# Designing a minibinder against a nuclear transport factor 2 family protein

The target is a nuclear transport factor 2 family protein, and the binder is a 64-residue minibinder.

Target sequence: MSDFAGVQDVLRKYFDALYTCDVDLLAEVFHPRAIYATADETPPLYRDMPTYFEVVRGRTPPAASADPRRDIIDEIAFAGDNAAAARVRCTLGARDFVDLLTLVREDGRWRIIAKVFQIIEKG

Starting design: NPNRPSYVRYILYDDDGEIVLTLSVIGPDGELSADDRRALVEQLGVVLAEITDSDGNTRRERLR

Co-folded model of the target and the binder:
Amino acid sequence: MSDFAGVQDVLRKYFDALYTCDVDLLAEVFHPRAIYATADETPPLYRDMPTYFEVVRGRTPPAASADPRRDIIDEIAFAGDNAAAARVRCTLGARDFVDLLTLVREDGRWRIIAKVFQIIEKG
Amino acid sequence: NPNRPSYVRYILYDDDGEIVLTLSVIGPDGELSADDRRALVEQLGVVLAEITDSDGNTRRERLR
Repeated sequence: MSDFAGVQDVLRKYFDALYTCDVDLLAEVFHPRAIYATADETPPLYRDMPTYFEVVRGRTPPAASADPRRDIIDEIAFAGDNAAAARVRCTLGARDFVDLLTLVREDGRWRIIAKVFQIIEKG
Repeated sequence: NPNRPSYVRYILYDDDGEIVLTLSVIGPDGELSADDRRALVEQLGVVLAEITDSDGNTRRERLR
């Protein structure tokens, strides 16, 4: 019954992976079947995990310029033992993000199965 | 429907009185595990929970 702690650990790793562009860590926290979607780009972005990971691999990490971090978990909702949703915020460079993340637990392991998000330009 | 979803909602506060997390469990009533309580206290600085059950009854519980 450490569902909060388990989900929190995945979310912390998610934030760390994006800050450092650590694709191996990112692959640990995403389900292989996960979807990535935002309608805040033109055209909207829909990516599978291999595509998303290659995009992250090609980024200059925010950590390289010691960019300020603001990683916030606002809400976690559990549906039974094996499903969760989280609303989180993070800052990566000039952008703020509000992520709606859906997670599944399989064999005691939480992983993100959907990332649907808002992009906020800071100026 | 006798299996209608029910939930317990925690509004979690730090020692400054600020909300640091809203946590919901959809399904049969559940309690936070000892590990979850420890993580909330140690990692988020939670001191107080406002807990609303599926019947809408609210109580407060100190975690620290």

All structures and changes in binding here come from computation, not measurement.

The binder's second strand, from Leu21 to Ile26, lies along a target strand and forms backbone hydrogen bonds with the target's Asp74, Ile76, Phe78 and Gly80. The binder's helix sits against the start of the target's N-terminal helix: Asp36, Ala39, Leu40 and Leu44 touch target Phe4, and Gln43 touches target Gln8.

Every edit is in the binder. Each variant is compared with the working design, the best one so far.

## Strand pairing and the neighbouring helix

What outcome is expected for S24V+V25I? Binder Ser24 pairs with the backbone of target Ile76 and Phe78 and touches Ala77, while binder Val25 rests on Phe78.

Prediction: likely improved, and this becomes the working design. Val24 keeps the pairing, and Ile25 now touches target Ser2 instead of Phe78. Valine's preference for strands may steady the pairing, but neither edit can be credited separately.

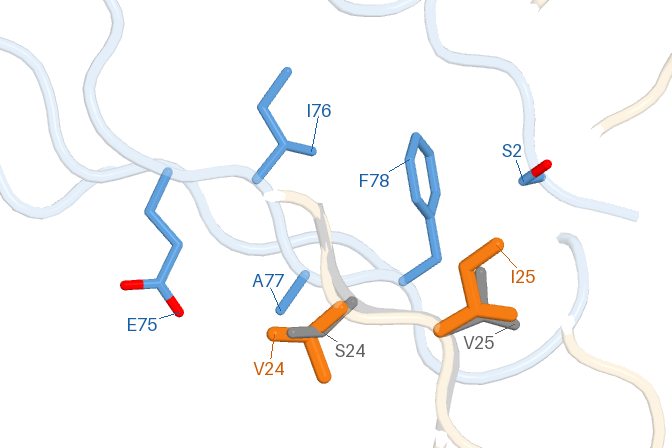
S24V+V25I beside target Ser2 and Glu75 to Phe78, with old side chains gray, new ones orange and target residues blue. Here and below, any dashes link polar atoms that lie close in one sampled model; some don't hold up in repeat predictions, and the text doesn't count them.

Is L21R+D36Y better, worse or equivalent? Binder Leu21 touches target Phe4, Ile73 and Glu75. Binder Asp36 hydrogen-bonds to target Ser2 and the backbone of Phe4 and Ala5.

Prediction: a far worse binder. No reliable bound arrangement emerges. A charge near nonpolar groups, the loss of aspartate's hydrogen bonds, or both could be responsible.

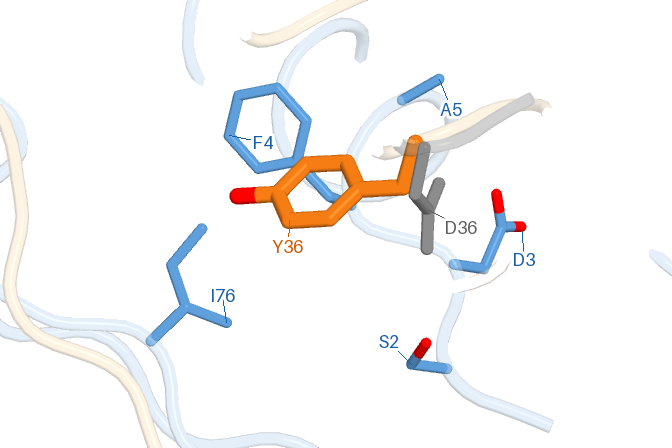
D36Y, with the variant laid onto the earlier design's pose, near target Ser2, Asp3, Phe4 and Ala5.

## Around the target's Phe4

Does L44T make a better binder? Leu44, in the binder's helix, lies against target Phe4.

Prediction: yes, and it joins the working design. Thr44 still touches Phe4, while binder Leu21 loses contact with target Ile73 and Glu75. A compact side chain may fit more comfortably here, though the contacts do not explain the gain.

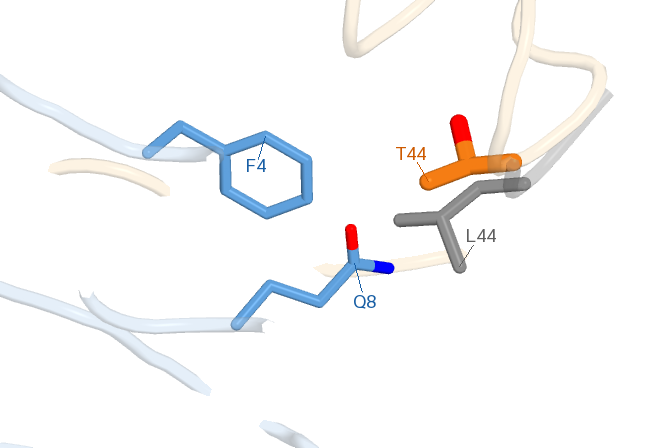
L44T with target Phe4 and Gln8.

What is the likely effect of A39V? The methyl group of binder Ala39 meets target Phe4.

Prediction: no real change, so alanine stays. Val39 reaches target Ala5 as well as Phe4. There seems to be room for it, but the added contact brings no predicted benefit.

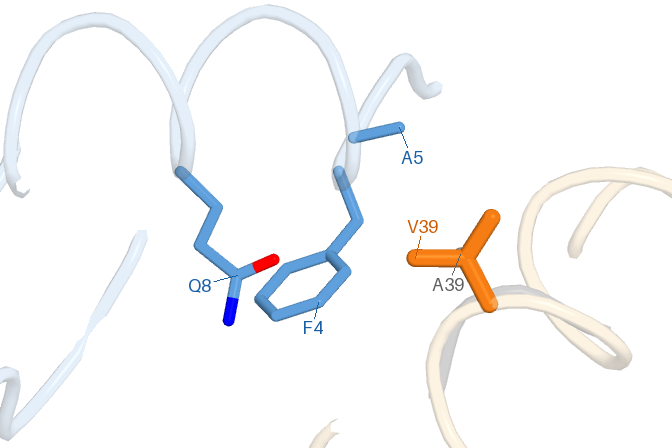
A39V with target Phe4, Ala5 and Gln8.

How should L23H compare with the working design? Leu23, on the binder's strand, packs against target Ile76.

Prediction: likely much impaired. The model cannot place the binder with confidence. A polar, rigid ring probably suits this nonpolar spot poorly, and it could also disturb the binder's own packing.

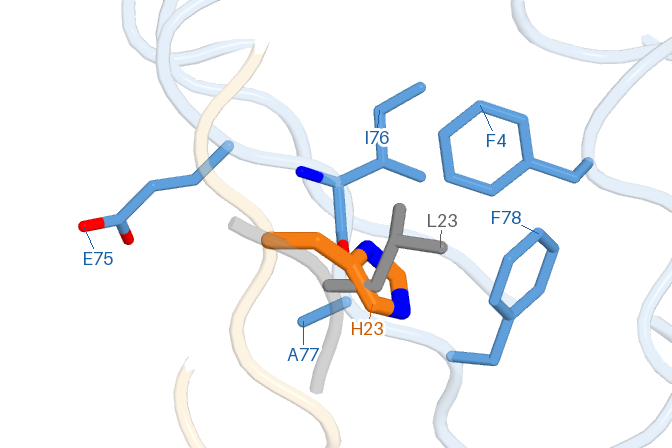
L23H near target Phe4, Ile76 and Phe78.

Does L40Y come out better, worse or equivalent? Binder Leu40 is another helix residue touching target Phe4.

Prediction: a far worse binder, with no dependable docking arrangement. Tyrosine's long ring and hydroxyl may not fit in the space beside Phe4.

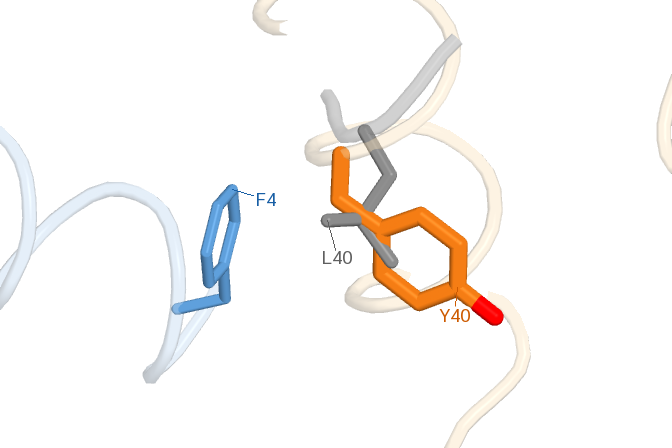
L40Y beside target Phe4.

## The target's N-terminal end

Is the D36Q version a better binder? Binder Asp36 hydrogen-bonds to target Ser2 and the backbone of Asp3 and Phe4, although it lies near Asp3's negative charge.

Prediction: no, a much poorer one. Gln36 only grazes target Met1 and Ser2, and those hydrogen bonds disappear. A short carboxylate is well suited to capping the exposed backbone NH groups at the start of a helix, which apparently outweighs the nearby like charge.

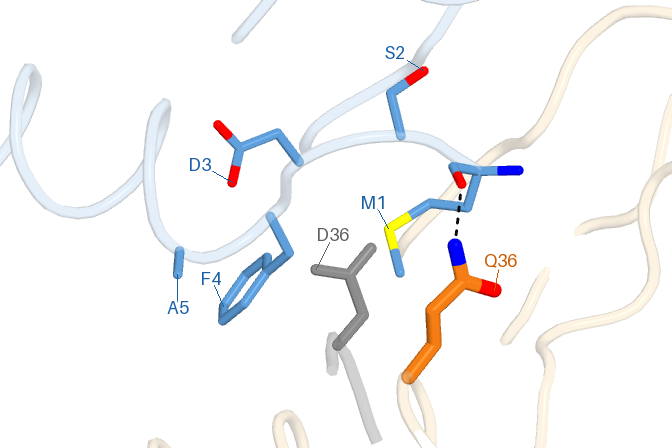
D36Q with target Met1 through Ala5.

What is D29Y+D36H likely to do? Asp29, in a binder loop, hardly reaches target Met1, while binder Asp36 holds the hydrogen bonds just described.

Prediction: a large loss in binding. The complex has no trustworthy predicted arrangement. Given D36Q, losing Asp36 could be enough, but the part played by Tyr29 is unknown.

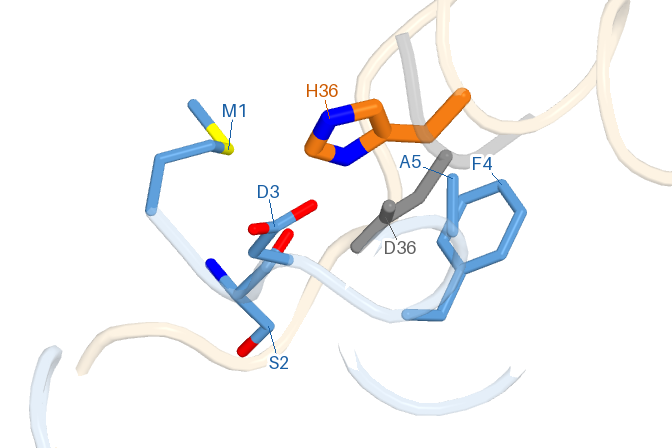
D36H with target Met1 through Ala5.

## Along the target's helix and strand

What is the expected outcome of Q43R? In the working design, Gln43 on the binder's helix hydrogen-bonds to target Arg12.

Prediction: likely much improved, and the edit is carried forward. Arg43 lies along target Phe4, Ala5 and Gln8, hydrogen-bonds to Gln8 and forms a salt bridge with Asp9. Binder Ile25 also moves from target Ser2 to Phe78. Arginine's long stem and charged tip together seem to outweigh repulsion from nearby Arg12.

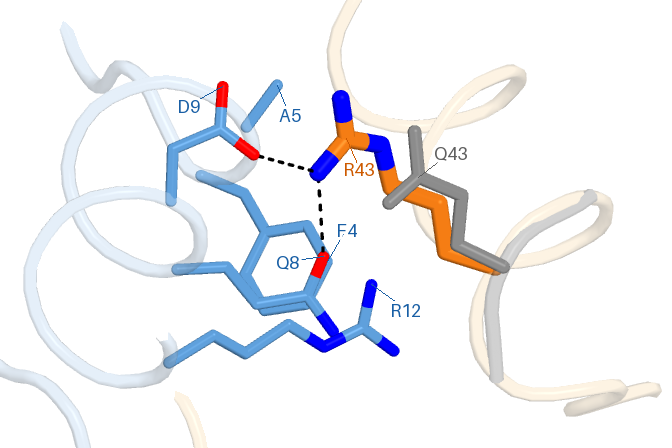
Q43R with target Phe4, Ala5, Gln8, Asp9 and Arg12.

Is I25A better, worse or equivalent? Ile25, on the binder's strand, now leans on target Phe78.

Prediction: a worse binder, so isoleucine stays. Ala25 scarcely reaches Phe78, and binder Ile26 loses contact with target Ala79. Alanine offers less nonpolar surface and favors strands less, and either could loosen this end of the pairing.

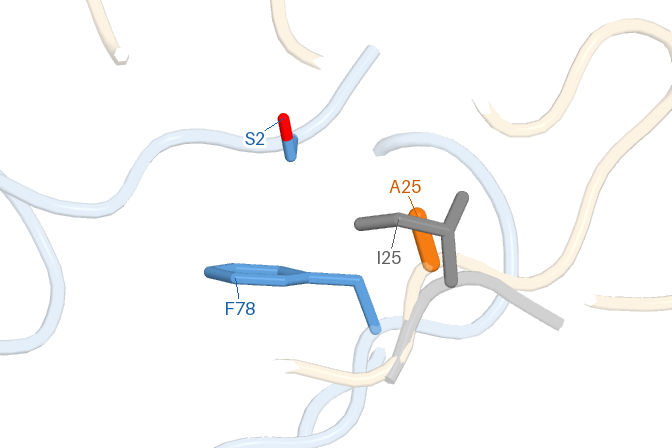
I25A with target Ser2 and Phe78.

Does A39G+R43W give a better binder? Binder Ala39 now only brushes target Phe4 and Ala5, while binder Arg43 bonds to Gln8 and Asp9.

Prediction: no, a far poorer one. Trp43 touches target Phe4, Gln8, Arg12 and Ile73 but makes neither polar bond, and Gly39 hardly meets Phe4. Losing those bonds is a plausible cause, though glycine may also weaken the binder's helix.

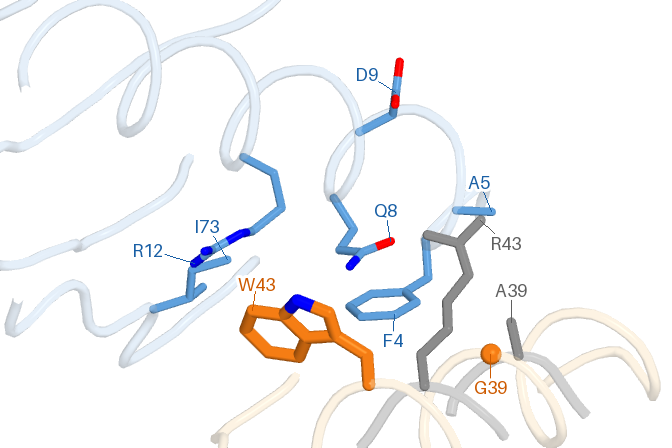
A39G+R43W with target Phe4, Gln8, Asp9, Arg12 and Ile73.

What effect is L40I likely to have? Binder Leu40 still packs against target Phe4.

Prediction: no real change, and leucine is retained. Ile40 keeps the contact, and binder Leu23 now touches Phe4 too. Unlike tyrosine, a nonpolar side chain of leucine's size appears to fit despite different branching.

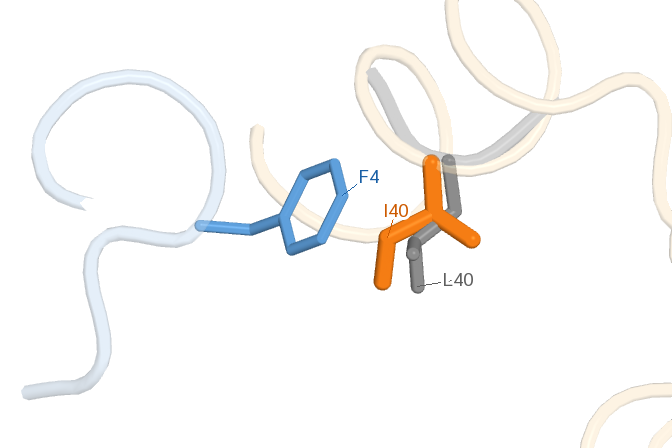
L40I beside target Phe4.

How is L21A expected to fare? Leu21 reaches from the binder's strand to target Phe4.

Prediction: likely impaired. Ala21 has no lasting contact with the target, and neighbouring binder Thr22 loses its backbone hydrogen bond to target Asp74. Although binder Leu23 gains contact with Phe4, leucine at 21 seems to help hold this end of the strand in place.

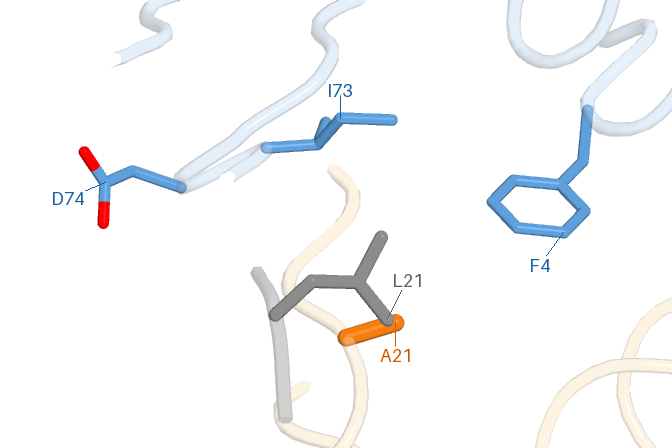
L21A with target Phe4, Ile73 and Asp74.

Would V24Y be better, worse or equivalent? Binder Val24 touches target Glu75 and Ala77 and pairs with the backbone of Ile76 and Phe78.

Prediction: equivalent, so valine stays. Tyr24 preserves all of these contacts, while binder Thr22 loses its packing against Glu75. This side of the strand apparently has room for a ring without rewarding it.

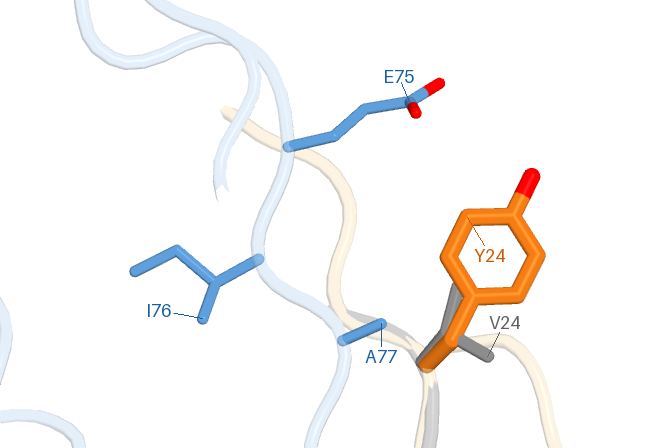
V24Y with target Glu75, Ile76 and Ala77.

Is R43A an improvement? Binder Arg43 runs along target Phe4, Ala5 and Gln8 to its salt bridge with Asp9, close to positively charged Arg12.

Prediction: no, it is a much poorer binder. Ala43 touches only Phe4, and binder Ile25 and Thr44 lose their target contacts. This single edit supports the inference that arginine's reach and polar bonds are worth far more than relief from Arg12.

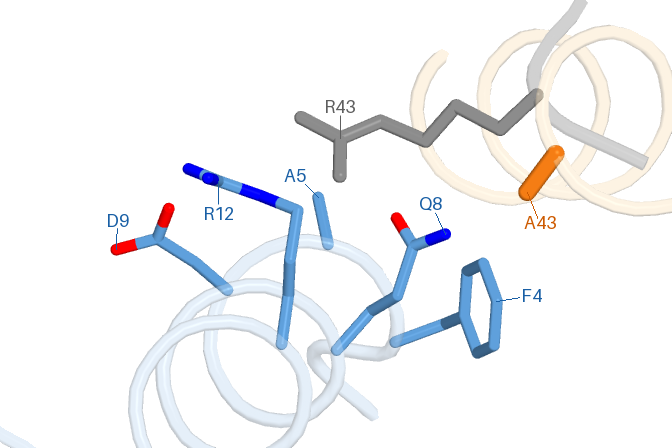
R43A with target Phe4, Ala5, Gln8, Asp9 and Arg12.

What is the likely effect of I26F? Binder Ile26 forms a backbone hydrogen bond with target Phe78 and touches Phe78 and Ala79.

Prediction: no real change, leaving isoleucine in place. Phe26 keeps the hydrogen bond and the Ala79 contact but no longer packs on Phe78, and binder Ile25 shifts to target Ser2. The backbone bond may matter more here than side-chain shape.

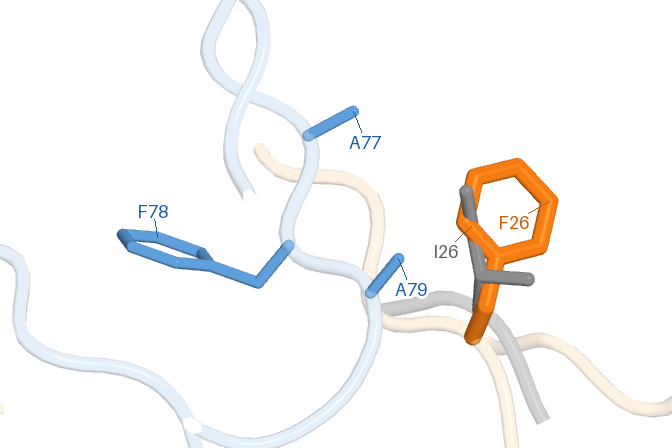
I26F with target Ala77, Phe78 and Ala79.

What should we expect from V24R+R43L? Binder Val24 sits by target Glu75 and Ala77, and binder Arg43 bonds to Gln8 and Asp9.

Prediction: likely much impaired. Arg24 keeps the strand pairing and gains a salt bridge with Glu75, but Leu43 touches only Phe4 and Ala5. In light of R43A, losing Arg43 is the likelier cause. Any benefit from Arg24 cannot be judged from this pair.

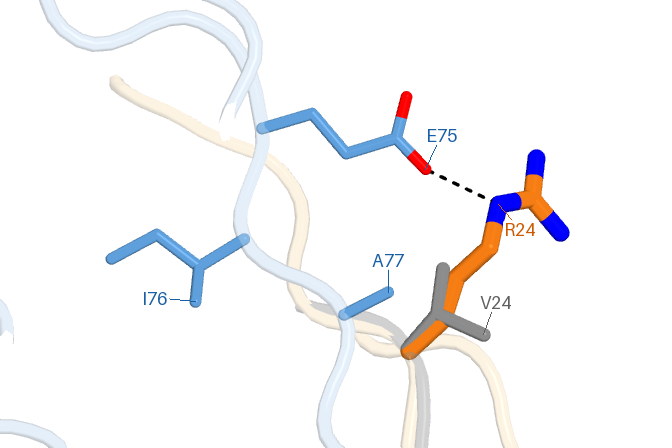
V24R with target Glu75, Ile76 and Ala77.

Is L40A better, worse or equivalent? This shortens binder Leu40, whose target contact is Phe4.

Prediction: equivalent, and the working design is unchanged. Ala40 still touches Phe4, and binder Leu23 gains a contact there, perhaps compensating. Together with L40I and L40Y, this suggests that position 40 needs little bulk but has an upper size limit.

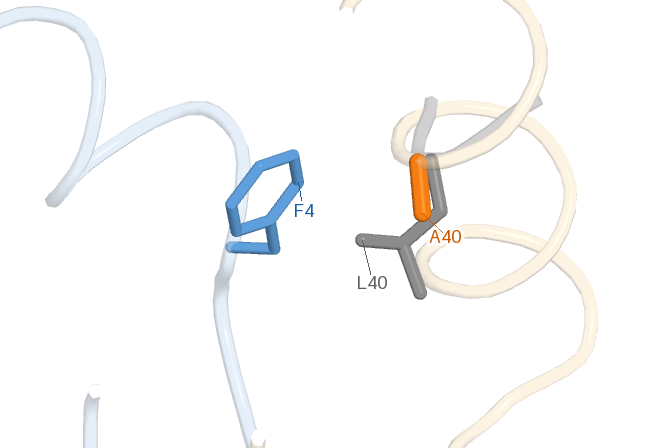
L40A beside target Phe4.

Does T44H make a better binder? Thr44, in the binder's helix, rests against target Phe4.

Prediction: no, a far poorer one. His44 still touches Phe4, but contacts shift elsewhere: binder Ile25 leaves target Phe78 for Ser2, and Ile26 loses Ala79. The contacts give no clear cause. Since threonine also outperforms leucine, larger side chains may crowd this position.

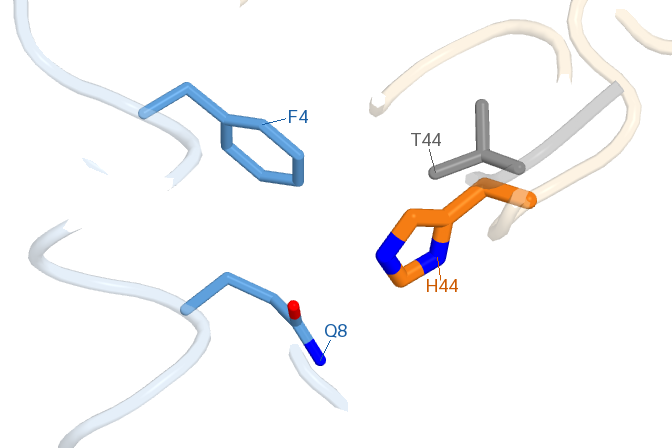
T44H with target Phe4 and Gln8.

## What this target wants

The best design overall carries S24V+V25I+Q43R+L44T. It is predicted to bind far better than the starting design, with a confidently modelled interface.

Final design: NPNRPSYVRYILYDDDGEIVLTLVIIGPDGELSADDRRALVERTGVVLAEITDSDGNTRRERLR

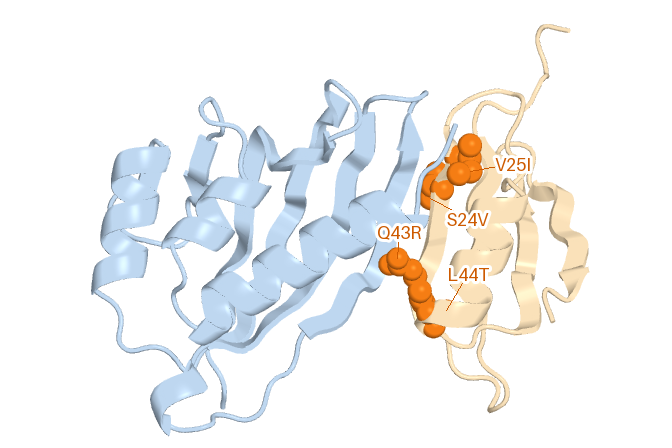
The whole final complex, with the target pale blue, the binder pale orange and side chains that differ from the start as orange spheres.

The predictions favor a binder strand that pairs with the backbone of target Asp74, Ile76 and Phe78. On that strand, they favor nonpolar side chains of some size: Leu21 against target Phe4, Leu23 against Ile76 and Ile25 near Phe78. Binder positions 24 and 26 are more permissive, accepting tyrosine and phenylalanine respectively.

On the binder's helix, they favor two charged anchors: Asp36 to cap the start of the target's helix, and Arg43 to reach target Gln8 and Asp9. Around target Phe4, modest side chains suit best, with alanine or valine at binder position 39, alanine, leucine or isoleucine at 40, and threonine at 44.

The predictions argue against replacing either anchor, even though each sits near a like charge. They also disfavor trimming binder positions 21 or 25 to alanine, and placing polar rings at 23, 40 or 44.